The binder covers a mostly helical surface of the phosphocarrier protein HPr from an unclassified Acidobacteriota bacterium, where leucines and an isoleucine lie alongside serines, a histidine and several charged side chains.

Target sequence: MIMREREVVIGHRLGLHARAAAKLVELSSKFQASIVLFRADPTNPVEADARSILSILLLSAGYGSKVGVRASGVDEEQAVESICEYLAG

Starting minibinder, 75 residues: SEELALMVALEAAKFFERKGGKVSSEEAREFIEYLARELGASESERAMVREMVLEFRGMSDENQKRILRILEEQL

The two are predicted to dock like this:
């Protein structure tokens, strides 16, 4: 399998705001896999590198919105699981 | 910490806004180093801020304004 992908509903009351985004980047840095977040809405697709605070902020993912997590690398399964757990709050 | 880096990035973004976005790469670097020194940022935090500023300057005017609004509101 060349990548892992999973959707999650944002559980942070303030969404992926600045402090949540910074913590997400810190968590993402623990994995070897490249990790991308994306809006689950196909009519306006937006992607964010999980290692870029600014890209995550532009994702504009609010409380209750669905966000996809895609990871590719040796630890892709662990990365997706950990990131989704964090995003779910 | 990532929080200190975000604070430095916010102050840098305010500086860019006051200049109307007309800041050379050298001026931006000097201002970031000044802020990082004043706020006691580590070398890793300073490196993170430099990377964020480089990314910011490469964004469209629209996305730059969105980032500034987000950071001003949240920090």
């Amino acid at each position: 399998m060349i990548m892992r992908e999973r959707e999650v509903v944002i559980g942070h009351r303030l969404g992926l705001h600045a402090r949540a985004a910074a913590k997400l980047v810190e968590l993402s840095s623990k994995f070897q896999a490249s990790i991308v977040l994306f809006r689950a809405d196909p009519t306006n697709p937006v992607e964010a590198d999980a290692r870029s605070i600014l890209s995550i902020l532009l994702l504009s993912a609010g409380y209750g919105s669905k966000v996809g997590v895609r990871a590719s690398g040796v630890d892709e399964e662990q990365a997706v699981e950990s990131i989704c757990e964090y995003l779910a709050g | 910490s990532e929080e200190l880096a975000l604070m430095v990035a916010l102050e840098a973004a305010k500086f860019f806004e006051r200049k109307g976005g007309k800041v050379s790469s050298e001026e931006a670097r000097e201002f970031i180093e000044y802020l990082a020194r004043e706020l006691g940022a580590s070398e890793s935090e300073r490196a993170m801020v430099r990377e964020m500023v480089l990314e910011f300057r490469g964004m469209s005017d629209e996305n730059q304004k969105r980032i500034l609004r987000i950071l001003e509101e949240q920090l």

All structures and effects on binding here are computed, not measured, and reflect how a structure prediction model judges the interface. Mutations are always in the binder, and each mutant is compared with the parent sequence, the best design up to that point.

Binder R66, in helix 4, rests against target L58 and hydrogen-bonds to its backbone and to target S60. What does R66N do?

Prediction: The mutation is predicted to be harmless, and the parent sequence stays. N66 only grazes L58, which suggests that the arginine's contacts contribute little.

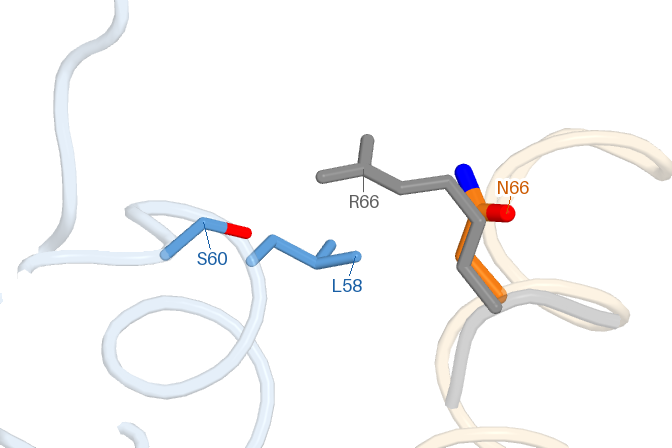
R66N beside target L58 and S60, with the old side chain gray, the new one orange and target residues blue. The close-ups each come from a single predicted structure, whose polar contacts are dashed; the description keeps to bonds found in a majority of the models.

In helix 1, binder E3 forms a salt bridge with target R19. Does removing the charge with E3Q matter?

Prediction: The mutant ranks about level and is not kept. Q3 hydrogen-bonds to R19, plausibly standing in for the salt bridge.

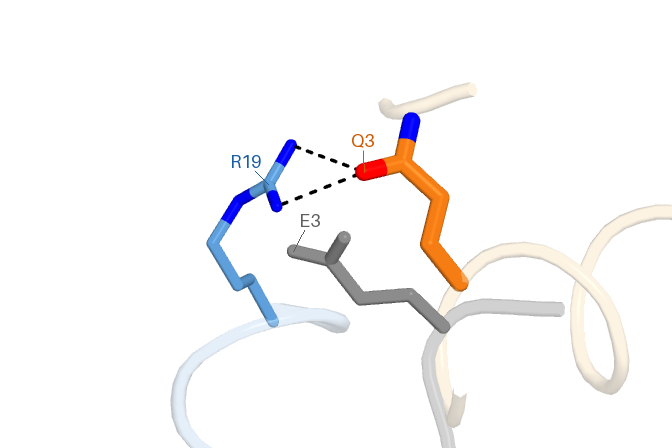
E3Q beside target R19.

Binder I70, in helix 4, packs against target L57. How does the larger, aromatic side chain of I70F fare?

Prediction: It ranks far lower. The model cannot place the binder with confidence, so the new contacts are unknown, but a rigid ring may be too bulky for this space.

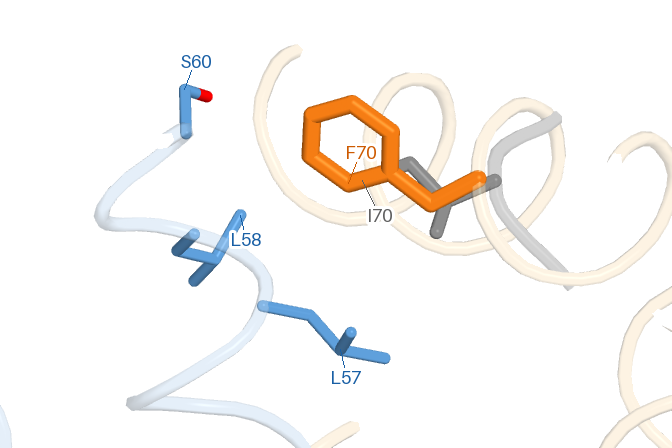
I70F with target L57, L58 and S60.

Further along helix 4, Q74 lies against target H17 and A18 and hydrogen-bonds to the A18 backbone. What follows from Q74M?

Prediction: The mutation is expected to reduce affinity, and no reliable pose emerges. Methionine has similar reach but lacks the amide, so losing the hydrogen bond is a likely cause.

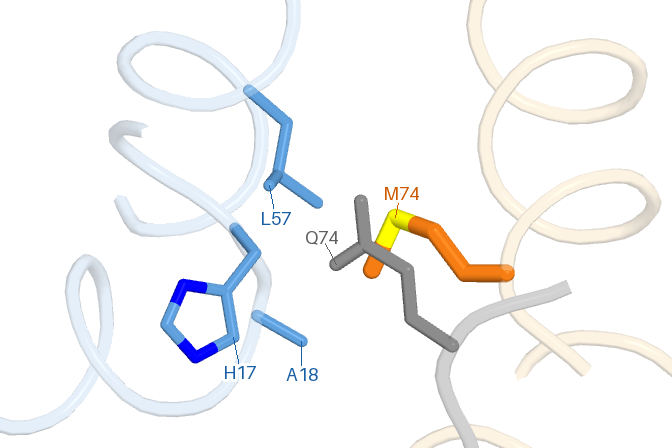
Q74M with target H17, A18 and L57.

Binder E55, in helix 3, hydrogen-bonds to target S52 and S55. What if E55I makes this position hydrophobic?

Prediction: The mutant underperforms badly in silico, and its placement is uncertain. Isoleucine cannot hydrogen-bond to serine hydroxyls and may leave them covered without a partner.

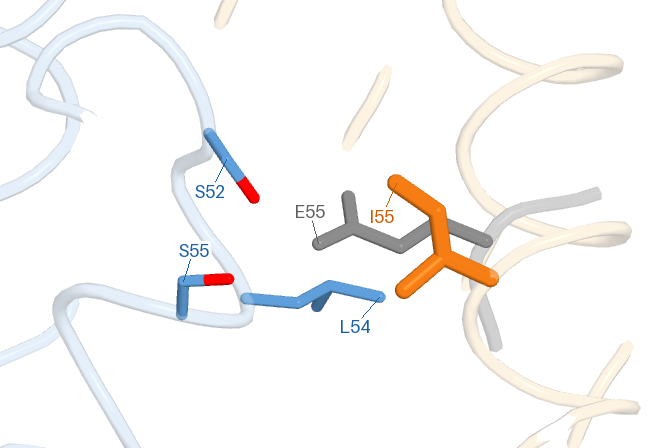
E55I with target S52, L54 and S55.

And E55R, which replaces that same serine-bonded glutamate with a long, positively charged side chain?

Prediction: It is predicted to weaken binding greatly, again with no trustworthy pose. Arginine donates hydrogen bonds where glutamate accepts them, so both substitutions point to a need for an acceptor.

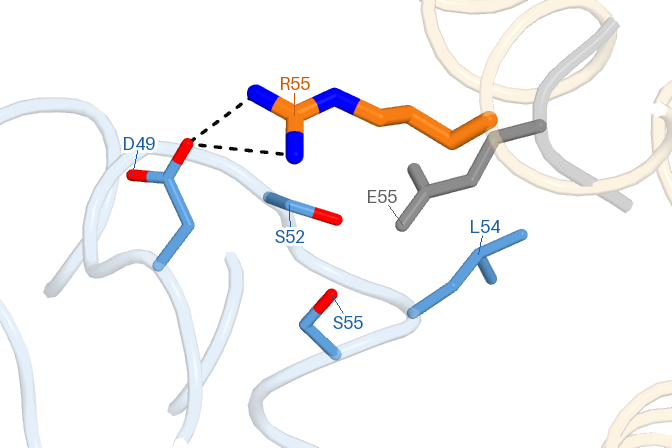
E55R with target D49, S52, L54 and S55.

Binder I67, in helix 4, sits against target L54 and L58. What is the effect of a polar side chain, as in I67Q?

Prediction: The mutant ranks far below the parent sequence and cannot be docked confidently. An amide among leucines would probably give up water without gaining hydrogen bonds in return.

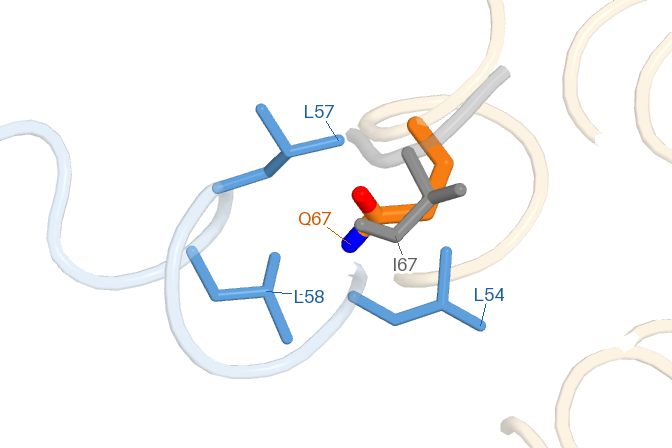
I67Q laid onto the parent sequence's pose, with target L54, L57 and L58.

Binder A9, in helix 1, has no consistent contact with the target. Can A9T make a difference?

Prediction: The mutant outperforms the parent sequence in silico and replaces it. T9 makes no steady contact either, while binder R66 loses its bond to the target L58 backbone and binder L71 leaves target L57. The contacts do not explain the gain.

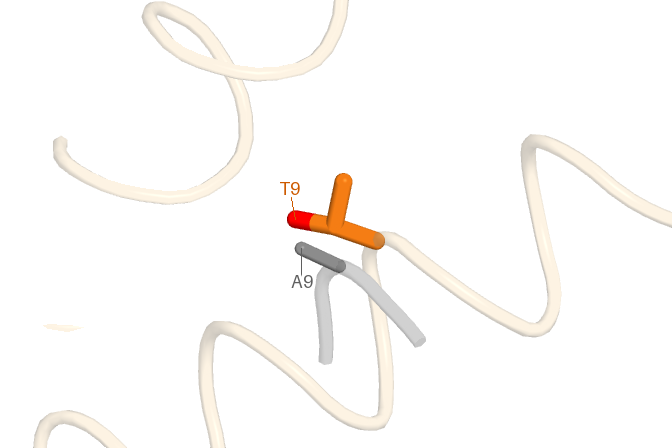
A9T, with no target residue near enough to draw.

With T9 in place, binder R66 still packs against target L58. What happens with R66P?

Prediction: A large reduction in affinity is expected. P66 keeps touching L58, but binder M59 no longer does. Since asparagine is tolerated here, the likely problem is that proline, lacking a backbone NH, distorts helix 4.

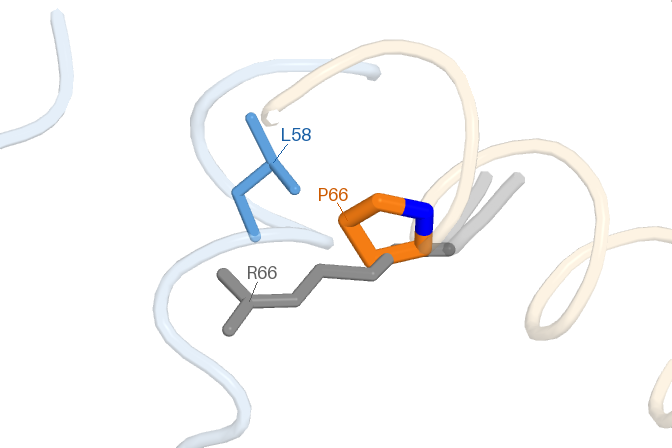
R66P beside target L58.

Binder A36 lies in helix 2 and makes no lasting target contact. Where does A36N rank?

Prediction: It ranks far lower. N36 also stays off the target, yet the pose shifts. Binder F56 gains packing with target L54, while binder E2, M59 and Q74 lose theirs with target A22, L58 and A18, respectively. Asparagine suits helices less well than alanine and may disturb the binder's fold.

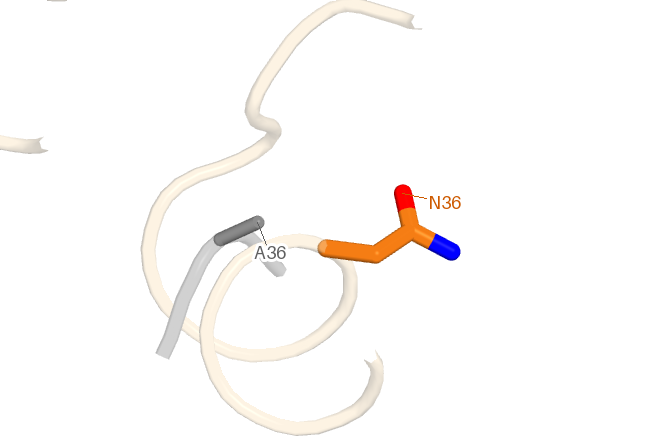
A36N, with the old binder laid onto the new pose and no target residue close enough to show.

In the parent sequence, F56 of helix 3 only brushes target L54. What comes of exchanging its ring for a branched side chain with F56L?

Prediction: The mutation is predicted to strengthen binding and is carried forward. L56 packs against L54, and binder L6 gains contact with target A18, R19 and A22, although binder E55 loses its bond to target S55. The smaller side chain may let the binder settle more snugly.

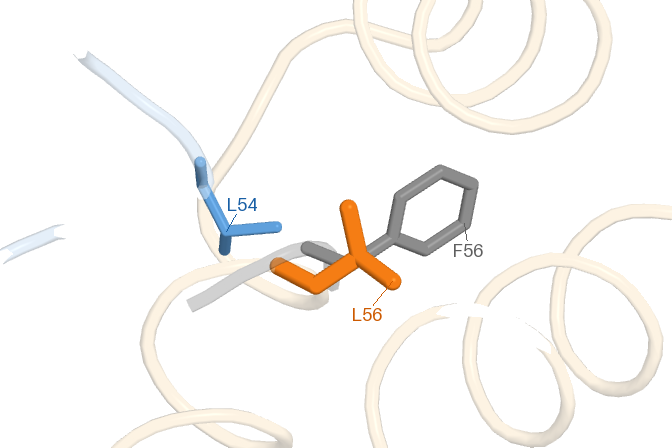
F56L beside target L54.

Binder E3 still forms its salt bridge with target R19. What does E3Q do in a parent sequence carrying T9 and L56?

Prediction: This time it is predicted to be harmful. Q3 holds no steady target contact, binder L6 loses target R19 and A22, and binder I67 loses target L57. Glutamine apparently substitutes only when it keeps hold of R19, so tolerance in one background need not transfer to another.

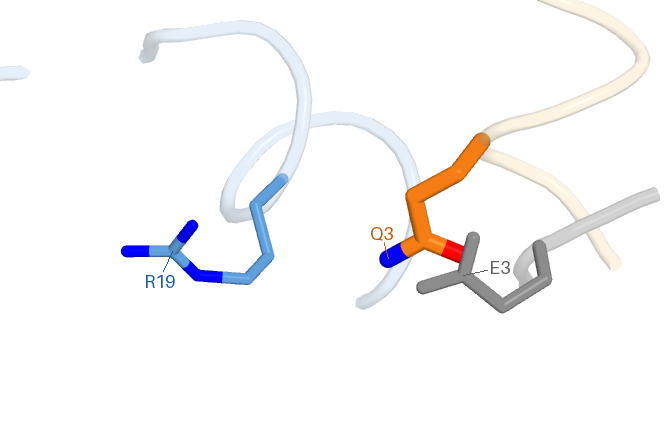
E3Q in the updated parent sequence, with target R19.

What about E3Y, which trades the same salt bridge to target R19 for an aromatic side chain?

Prediction: The mutant underperforms in silico. Tyrosine can stack against arginine, but Y3 finds no stable contact, consistent again with a cost for letting go of R19.

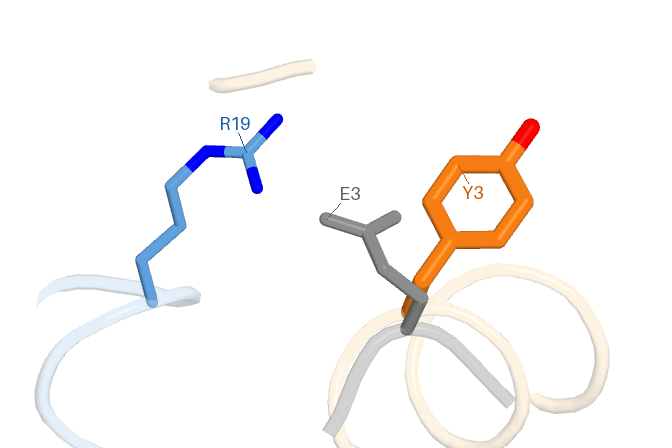
E3Y beside target R19.

Binder A5, in helix 1, has no regular partner on the target. What does the long, charged side chain of A5R change?

Prediction: It is expected to enhance affinity, and the mutant becomes the parent sequence. R5 packs against target V25 and I53 and forms a salt bridge with target E26, while binder E2 no longer sits close to that like charge. Arginine probably serves twice, with a stem for packing and a tip for charge pairing.

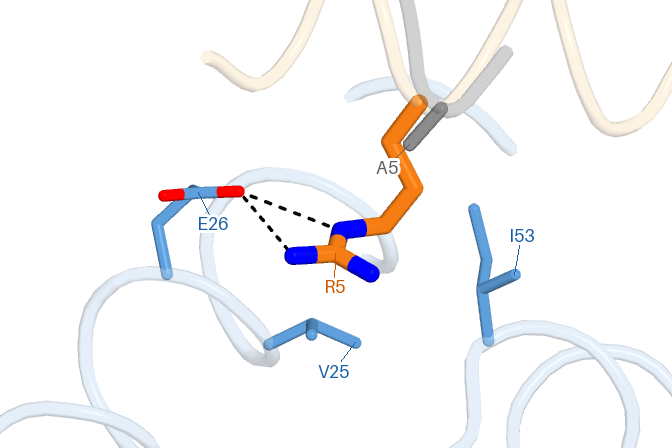
A5R with target V25, E26 and I53.

At the binder's N-terminus, S1 makes only glancing contact with target E26. Does S1H alter the ranking?

Prediction: It ranks about the same and is not adopted. H1 likewise just skims E26. Binder T9 gains packing with target L54, while binder R5 loses target I53 and binder M52 loses I53 and L54, with no evident net effect.

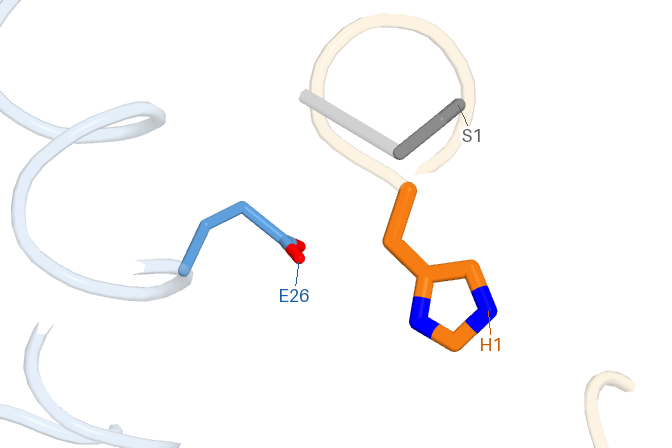
S1H beside target E26.

Binder R66 now lies against target L58 and hydrogen-bonds to target S60. How does R66K, which keeps the charge, compare?

Prediction: Expected affinity is essentially unchanged, so the parent sequence stands. K66 retains the packing without the hydrogen bond, further suggesting that this bond is dispensable.

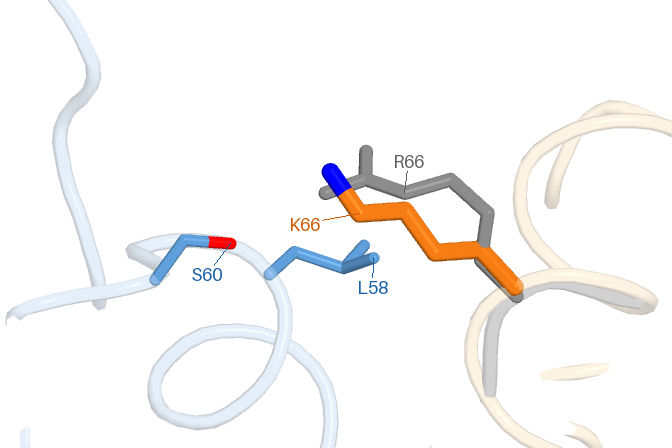
R66K with target L58 and S60.

Binder Q74 continues to touch target H17 and A18 and to bond with the A18 backbone. What if Q74G removes its side chain?

Prediction: The mutation is predicted to weaken binding. G74 scarcely reaches H17. As with methionine, the missing amide is a plausible cause, and glycine may also loosen the helix end.

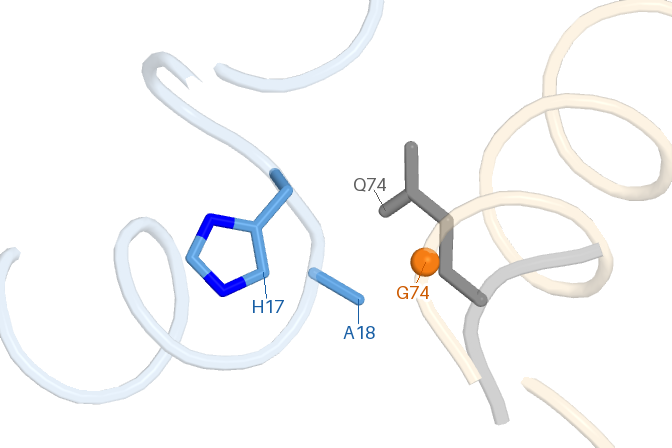
Q74G with target H17 and A18.

Binder I70 remains against target L57. What results from I70L, which keeps the size but moves the branch point?

Prediction: The swap is predicted to be harmless but brings no gain, and I70 stays. L70 also packs against L57, supporting the idea that phenylalanine's difficulty is its bulk or shape.

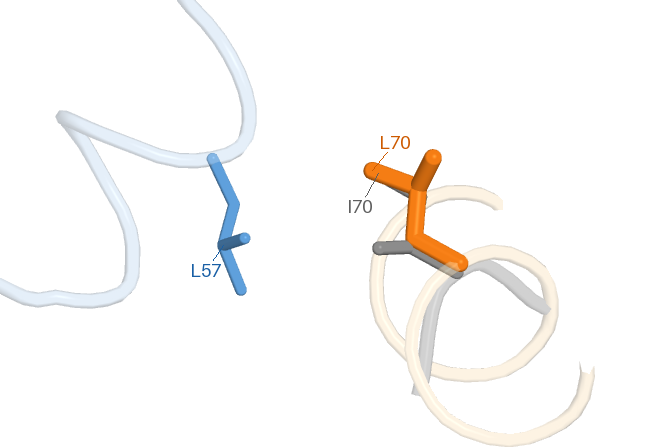
I70L beside target L57.

The best design overall carries A9T, F56L and A5R. It ranks far higher than the start, and its interface is predicted with confidence.

Final sequence: SEELRLMVTLEAAKFFERKGGKVSSEEAREFIEYLARELGASESERAMVREMVLELRGMSDENQKRILRILEEQL

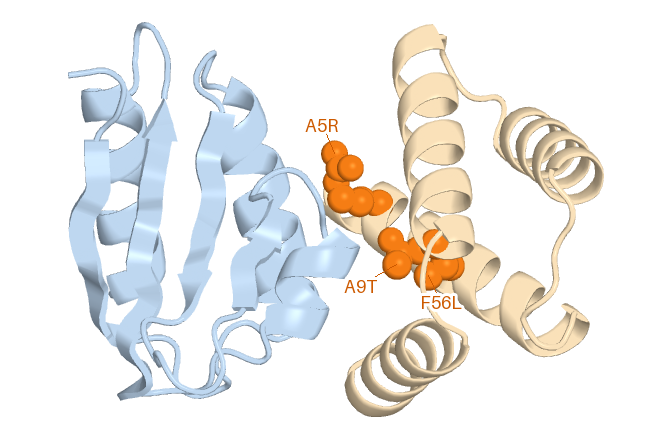
The final complex, with the target pale blue, the binder pale orange and the side chains that differ from the start as orange spheres.

What, then, does this target want from a binder? Over target L54, L57 and L58, the predictions favor medium-sized aliphatic side chains: leucine at binder position 56, isoleucine at 67 and either at 70. Binder M52 and M59 add to the modelled packing, though neither is varied.

Around that patch, the predictions favor matched polar partners: binder E55 for target S52, binder Q74 for the target A18 backbone, and binder R5 for target E26 and the nonpolar surface beside it. Glutamate is the safest choice tried at binder position 3, although its salt bridge to target R19 is not among the final model's contacts. Threonine is preferred to alanine at binder position 9 for unclear reasons, and position 66 accepts arginine, lysine or asparagine.

In the binder, the predictions disfavor phenylalanine at 56 or 70, a polar side chain at 67, and loss of the hydrogen-bonding groups of E55 or Q74. They also argue against residues likely to unsettle a helix, whether at the interface, like proline at 66, or away from it, like asparagine at 36.